The target was a DUF2520 domain-containing protein from Clostridium.

Target sequence: MKELIEIFKSLGNNILPIKTQDKALYHLASVTVSNIFCGLISRASGYLKEYGFEEKEAIEALYPLINYNINNIRSLGLTEALTGPVERGDLNTIKNHVNSMPAEHEGTYKDLSKEILSLAKEKNPNRDYGKLDEYLGE

Starting minibinder, 69 residues: SRELEILEGVLAALELGKRDGFPQTSKGLTDDPDIEWVVQLDPDAEDIAAAFDEIIAEVKELIAEVKAR

This is the structural model for those sequences.
Amino acid sequence: MKELIEIFKSLGNNILPIKTQDKALYHLASVTVSNIFCGLISRASGYLKEYGFEEKEAIEALYPLINYNINNIRSLGLTEALTGPVERGDLNTIKNHVNSMPAEHEGTYKDLSKEILSLAKEKNPNRDYGKLDEYLGE
Amino acid sequence: SRELEILEGVLAALELGKRDGFPQTSKGLTDDPDIEWVVQLDPDAEDIAAAFDEIIAEVKELIAEVKAR
Repeated sequence: MKELIEIFKSLGNNILPIKTQDKALYHLASVTVSNIFCGLISRASGYLKEYGFEEKEAIEALYPLINYNINNIRSLGLTEALTGPVERGDLNTIKNHVNSMPAEHEGTYKDLSKEILSLAKEKNPNRDYGKLDEYLGE
Repeated sequence: SRELEILEGVLAALELGKRDGFPQTSKGLTDDPDIEWVVQLDPDAEDIAAAFDEIIAEVKELIAEVKAR
């Protein structure tokens, strides 16, 4: 099958081996950054629709931020690309977000903020995240 | 033929990958039954569907060549 490998590589692609036992984890990772990501975009665009944006307008407004964030993750790595209120330890901004969103959105926001907080501690090991840690643990 | 079965399995995985928006695994590129293979798309590709279409077209050409041998 050398001819098939040459086809993939001549088009700038590569081939990755996956153990059959790890196929479900590969699929989960793929779905997470593709389909679940669409869920985040749907939620973000919904916040803009509350101000009269149509869906296409909301996506157009968000696209530069999405593209910038993806490029930074690729070039800097996940930890160094992280910015925003969790990274800064800005509890007041996070509380304002939680108070502004539908109540059913809080769980996902806080759970993802806990994921981000782990990255923030790695990025800024000397920054005091104690208040934010306590708030997100609730 | 075994070669043709492998190529058609790869083609089916590529077409499923295009439909679902991410690469799917396929078997038979090696003799190890516990290993599947997935195409890692060019990270600089502008359009995932177009990237799949380019690979699919070349795999279809290879299938046609193998059938003609």

Every structure and binding outcome here came from prediction, and none was measured.

The first mutant, E3D/D20F/D42L, ranked lower than the starting design, which served as the reference. The binder's Asp42 had rested against target Gly12 and made a backbone hydrogen bond with Asn13. Its Glu3 had been close to the target's own Glu3, while its Asp20 had no steady partner. Leucine may have suited the polar loop poorly, but the mutant could not be placed reliably on the target, so the cause stayed open.

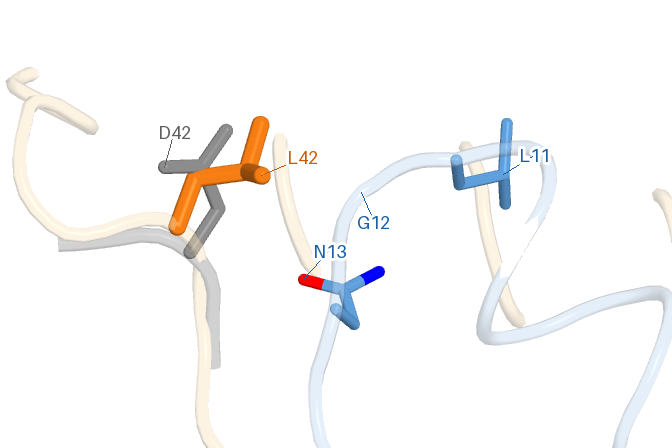
D42L is shown near target Leu11, Gly12 and Asn13, with the old side chain gray, the new one orange and the target's residues blue. These views use one predicted model apiece and draw its polar contacts as dashes; the description keeps to bonds found in a majority of the models.

With I35F/R69E, predicted binding was about the same, and neither edit was kept. In the binder's strand, Ile35 had touched target Pro17 and Lys19, whereas phenylalanine reached only Lys19. Reversing the charge at the binder's tail removed a salt bridge to target Glu3, which suggested that this bridge contributed little.

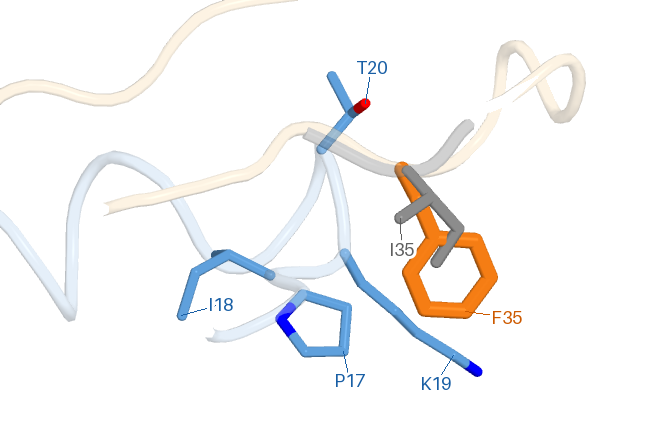
I35F is shown beside target Pro17, Ile18, Lys19 and Thr20.

Q40E/L41P weakened the modelled interaction. Binder Gln40 had paired backbone to backbone with target Asn14, and Leu41 had only grazed Asn13. No dependable bound structure emerged for the mutant. Proline may have distorted the end of the strand, or the new charge may have been unwelcome.

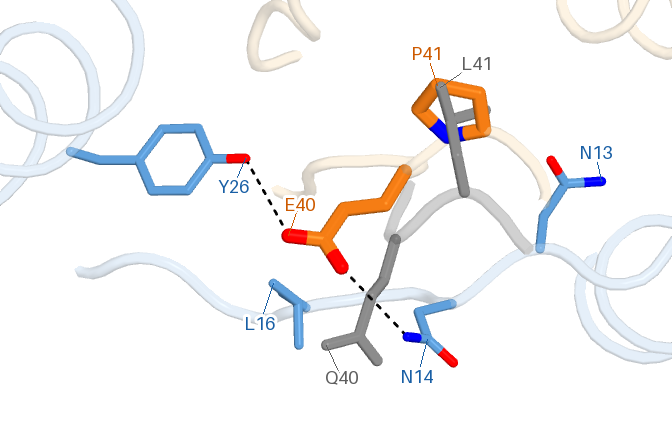
Q40E/L41P is shown with target Asn13, Asn14, Leu16 and Tyr26.

I35S/Q40L ranked about level with the reference, which stayed in place. Serine gave up the binder's packing on target Pro17 and Lys19, while Leu40 kept the backbone bond to Asn14 and also reached Leu16. A loss and a gain may have cancelled, or neither side chain mattered much.

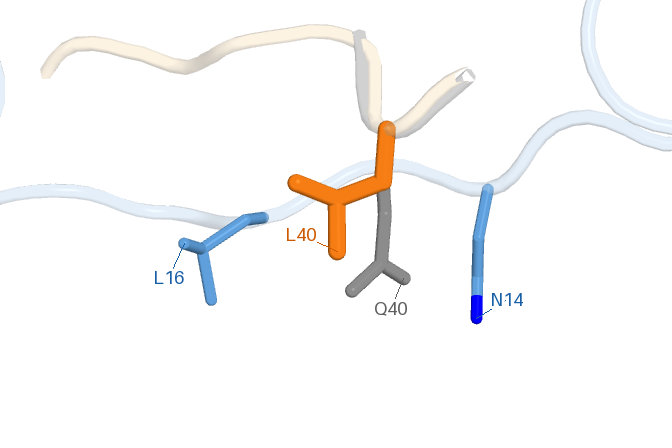
Q40L is shown next to target Asn14 and Leu16.

Predicted binding was weaker for E3P/V38M/I55V. Binder Val38 had paired with the backbone of target Leu16 and nestled among Leu16, Ile18 and Tyr26. Ile55, in the binder's second helix, had covered target Phe8, Leu11 and Asn13. The mutant's placement was uncertain, so crowding by methionine, reduced packing by valine and a helix disturbed by proline all remained possible.

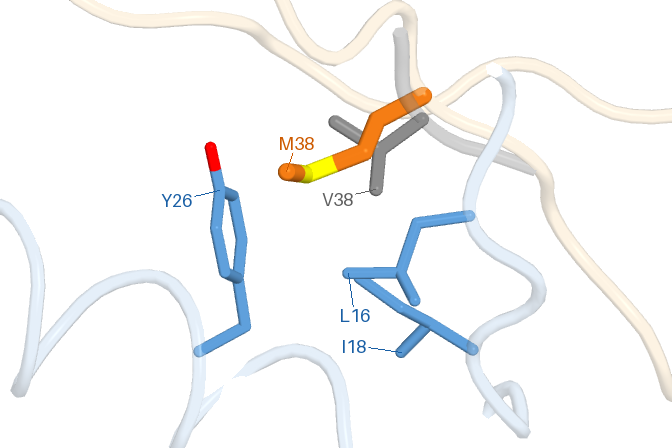
V38M is shown among target Leu16, Ile18 and Tyr26.

D34H/D42L/P43D also ranked lower. These binder loop positions flanked the strand and had made backbone hydrogen bonds with target Thr20, Asn13 and Arg74, respectively. Again there was no trustworthy complex to inspect. Both mutants carrying Leu42 had now behaved this way, which cast suspicion on it without isolating it.

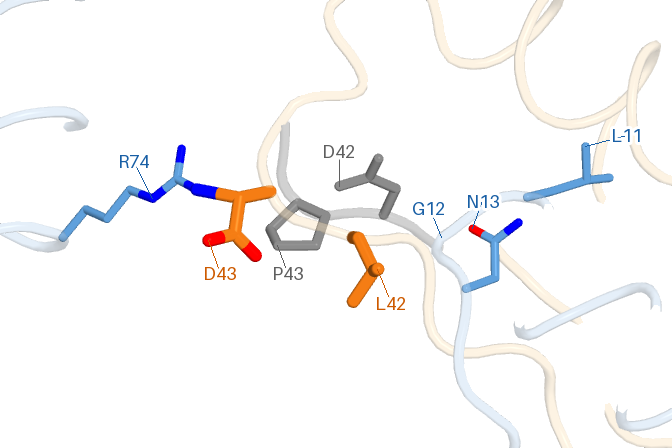
D42L/P43D is shown with target Leu11, Gly12, Asn13 and Arg74.

D42N/E58R made predicted binding stronger and became the reference. Binder Asn42 kept the aspartate's contacts with target Gly12 and Asn13, offering a similar shape without the charge. In the second helix, Arg58 still lay against target Ile7 and added a hydrogen bond to Ser10. Either edit could have supplied the gain, which came even though binder Pro23 and Thr25 lost contact with target Tyr26.

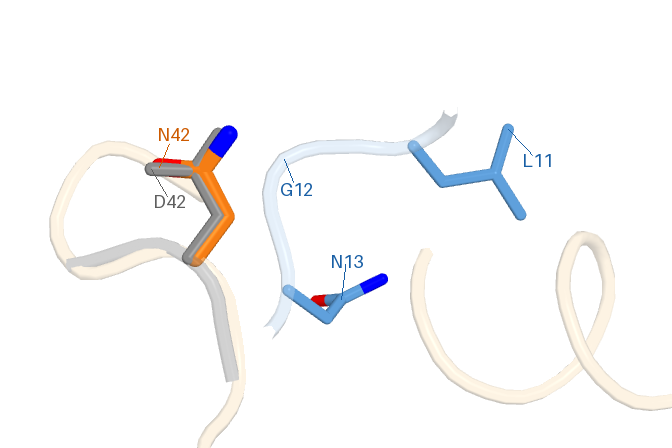
D42N is shown beside target Leu11, Gly12 and Asn13.

The modelled interaction got weaker with T25E/D34Q. Binder Thr25 had hydrogen-bonded to target Lys23. Glutamate lay against Lys23 and Ile18 but lost that bond and formed no salt bridge in its place. Since Gln34 preserved the backbone bonds to target Thr20, the larger, charged residue at position 25 was the more visible suspect.

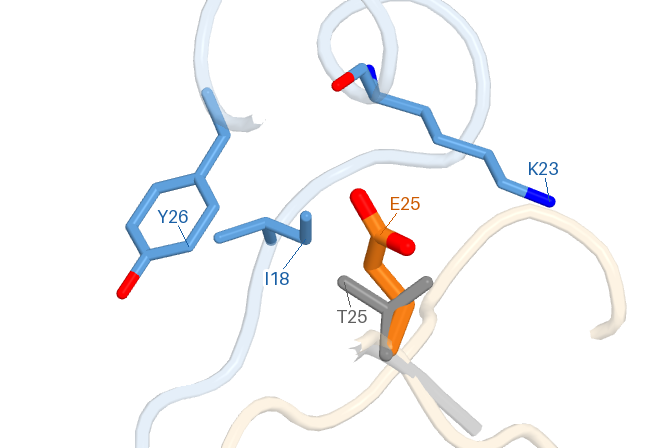
T25E is shown with target Ile18, Lys23 and Tyr26.

W37Y/A45P ranked below the reference. There, the binder's Trp37 touched only target Ile15. Tyrosine reached Pro17 as well, and the binder's loop contacts with target Tyr26 returned. Position 45 had no steady partner before or after. The contacts did not explain the decline, though proline might have strained its loop.

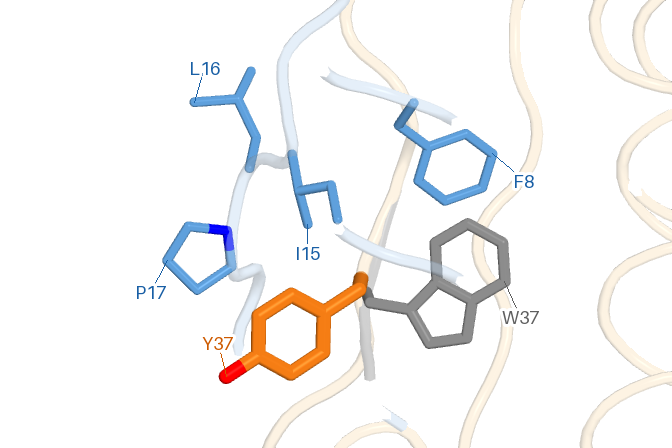
W37Y is shown near target Phe8, Ile15, Leu16 and Pro17.

For W37H/I55M, the modelled interaction got stronger, and both edits were carried forward. The smaller His37 lay along target Ile15, Leu16 and Pro17. Met55 kept target Phe8 and Asn13 but let go of Leu11, which binder Glu54 picked up, while binder Val10 and Val59 closed in on Phe8. A compact ring and a flexible methionine may together have let the helices settle around that aromatic side chain.

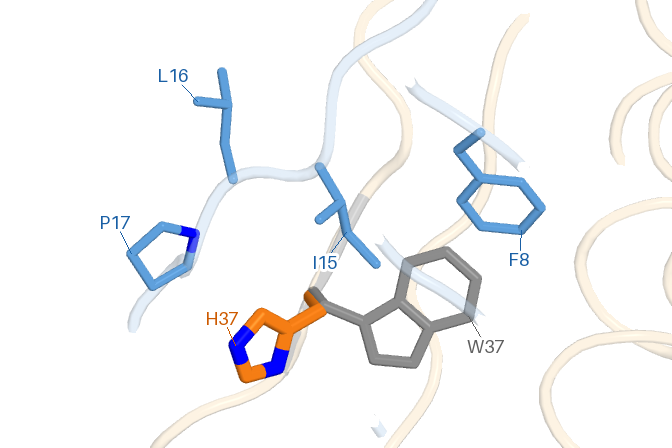
W37H is shown near target Phe8, Ile15, Leu16 and Pro17.

L14V/R58Q gave weaker predicted binding. Leu14, in the binder's first helix, had reached target Phe8, and the shorter valine did not. Gln58 touched target Leu11 where arginine had lain on Ile7. New contacts from the start of the first helix to target Met1 and Leu4 apparently did not compensate.

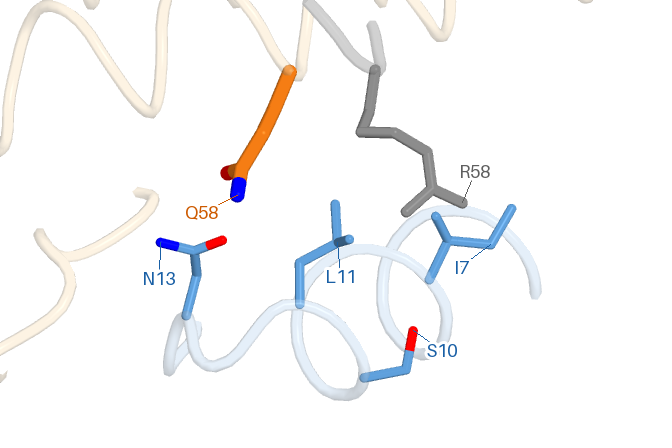
R58Q is shown with target Ile7, Ser10, Leu11 and Asn13.

The mutant E36Q/P43G ranked lower. Binder Glu36 had formed a salt bridge with target Lys23 and a hydrogen bond to Thr20. Neutral glutamine lost both while keeping the backbone pairing with Ile18. Gly43 retained the backbone bond to target Arg74. The missing charge was a plausible cause, although glycine could also have loosened the loop.

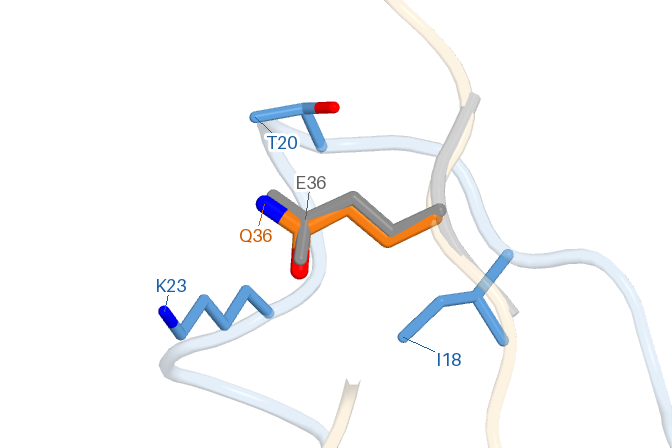
E36Q is shown beside target Ile18, Thr20 and Lys23.

Predicted binding was far weaker with E36H/Q40F/V59I. Binder His36 held on to target Ile18 and Thr20 and still touched Lys23, but the salt bridge was gone. Phe40 kept its backbone bond while trading packing on target Asn14 for Tyr26, and Ile59 reached target Leu4 as well as Phe8. The result again pointed to the charge at position 36, with the bulkier residues at 40 and 59 perhaps adding to the cost.

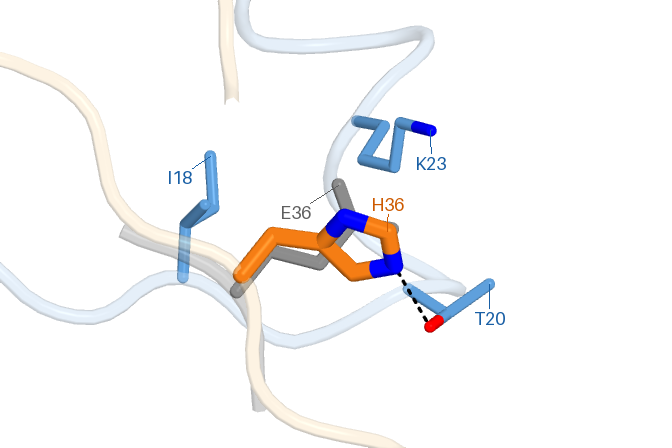
E36H is shown beside target Ile18, Thr20 and Lys23.

S26F/E36D/E65K ranked higher and took over as the reference. Binder Asp36 preserved the backbone pairing with target Ile18, the hydrogen bond to Thr20 and the salt bridge to Lys23, and it now packed against Thr20 too. Phe26 only brushed target Phe8 and Ile15, Lys65 found no steady partner, and Met55 regained target Leu11. A shorter acid may have held the same partners more snugly, but its share of the gain was not isolated.

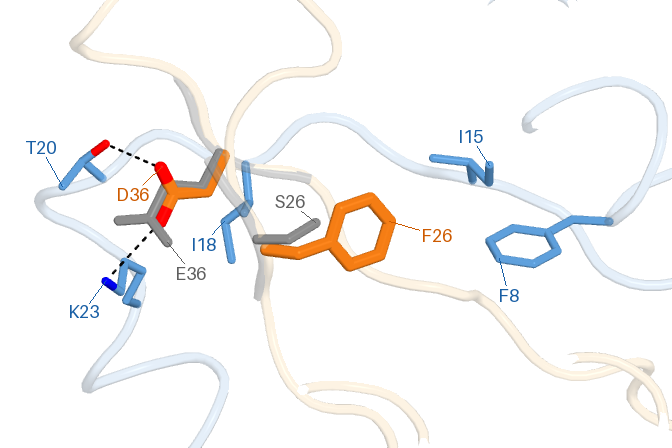
S26F/E36D is shown with target Phe8, Ile15, Ile18, Thr20 and Lys23.

With F22L/P23M/R58Y, the modelled interaction became much weaker. Binder Leu22 met the same target residues as phenylalanine had: His27, Ser30 and Val31. Met23 leaned more fully on target Tyr26, and Tyr58 stayed on Ile7. Elsewhere, binder Val10, Val39 and Met55 lost target Phe8, Asn13 and Leu11, respectively. Removing a large ring, a rigid proline and a charge at once may have shifted the overall fit.

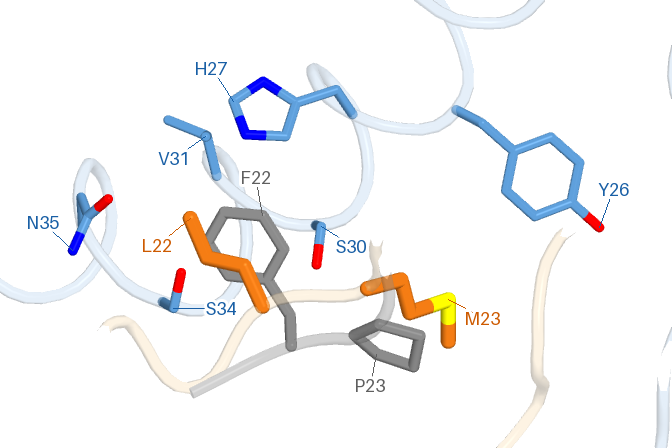
F22L/P23M is shown near target Tyr26, His27, Ser30 and Val31.

F22L/V39Y weakened predicted binding as well. Binder Leu22 again kept its partners on the target helix, though it probably covered them less fully than a phenyl ring. In the strand, Tyr39 retained target Phe8 but lost Asn13, and binder Gln40 and Val59 stopped packing against target Asn14 and Phe8, respectively. Tyrosine may have been too large for the space that valine filled.

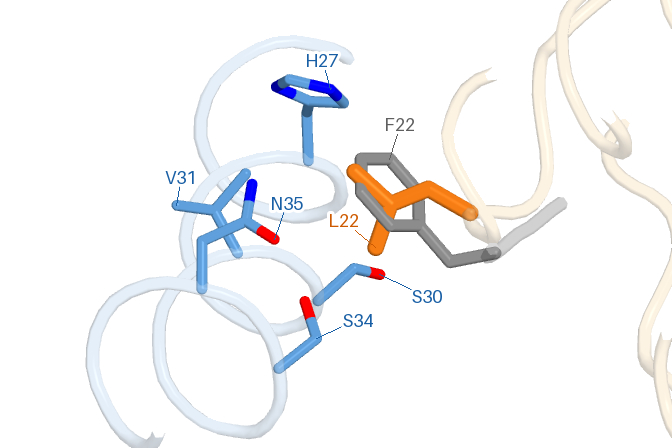
F22L is shown with target His27, Ser30, Val31, Ser34 and Asn35.

T25S/E54A left the ranking essentially unchanged and was not adopted. Binder Ser25 only skimmed target Ile18 and Lys23, where threonine had rested on Lys23, and Ala54 still touched target Leu11. Neither the threonine's methyl group nor the glutamate's charge appeared essential.

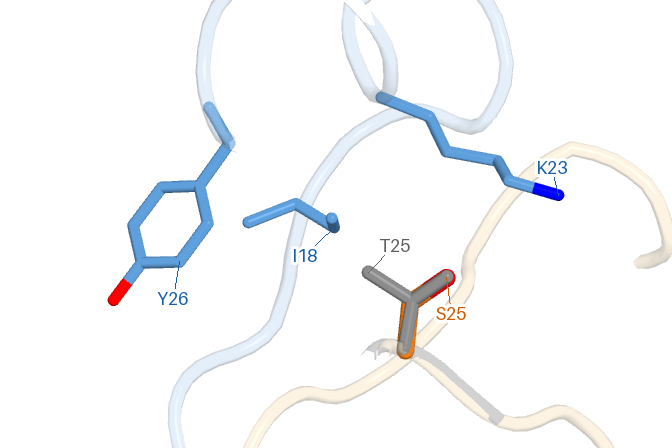
T25S is shown with target Ile18, Lys23 and Tyr26.

The best design overall carried S26F/E36D/W37H/D42N/I55M/E58R/E65K. It ranked far higher than the start, and its interface was predicted with confidence.

Final sequence: SRELEILEGVLAALELGKRDGFPQTFKGLTDDPDIDHVVQLNPDAEDIAAAFDEMIARVKELIAKVKAR

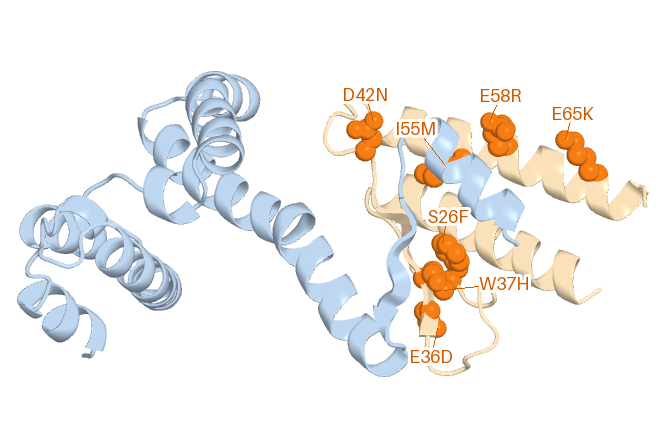
The whole final complex is shown with the target pale blue, the binder pale orange and the side chains that differ from the start as orange spheres.

The predictions favored a binder whose residues 34, 36, 38 and 40 paired backbone to backbone with target Thr20, Ile18, Leu16 and Asn14. Because every mutant combined edits, the side-chain preferences were inferences. The best supported was an acid at binder position 36, facing target Lys23. Beside it, the predictions favored a compact histidine at 37, valines at 38 and 39, and a small polar residue such as asparagine at 42.

Around that strand, they favored hydrophobic cover for target Phe8 from binder Val10, Leu14, Met55 and Val59, with Arg58 along target Ile7 and Phe22 against target His27, Ser30 and Val31. Binder positions 35, 54 and 69 appeared tolerant. The changes to avoid, on this evidence, were neutralizing position 36, placing leucine at 22 or 42, shortening Leu14, enlarging 25, 38 or 39, replacing Arg58, and adding or removing prolines. Extra contacts alone did not ensure stronger predicted binding, and every mutant that ranked higher kept both the strand pairing and the salt bridge to target Lys23.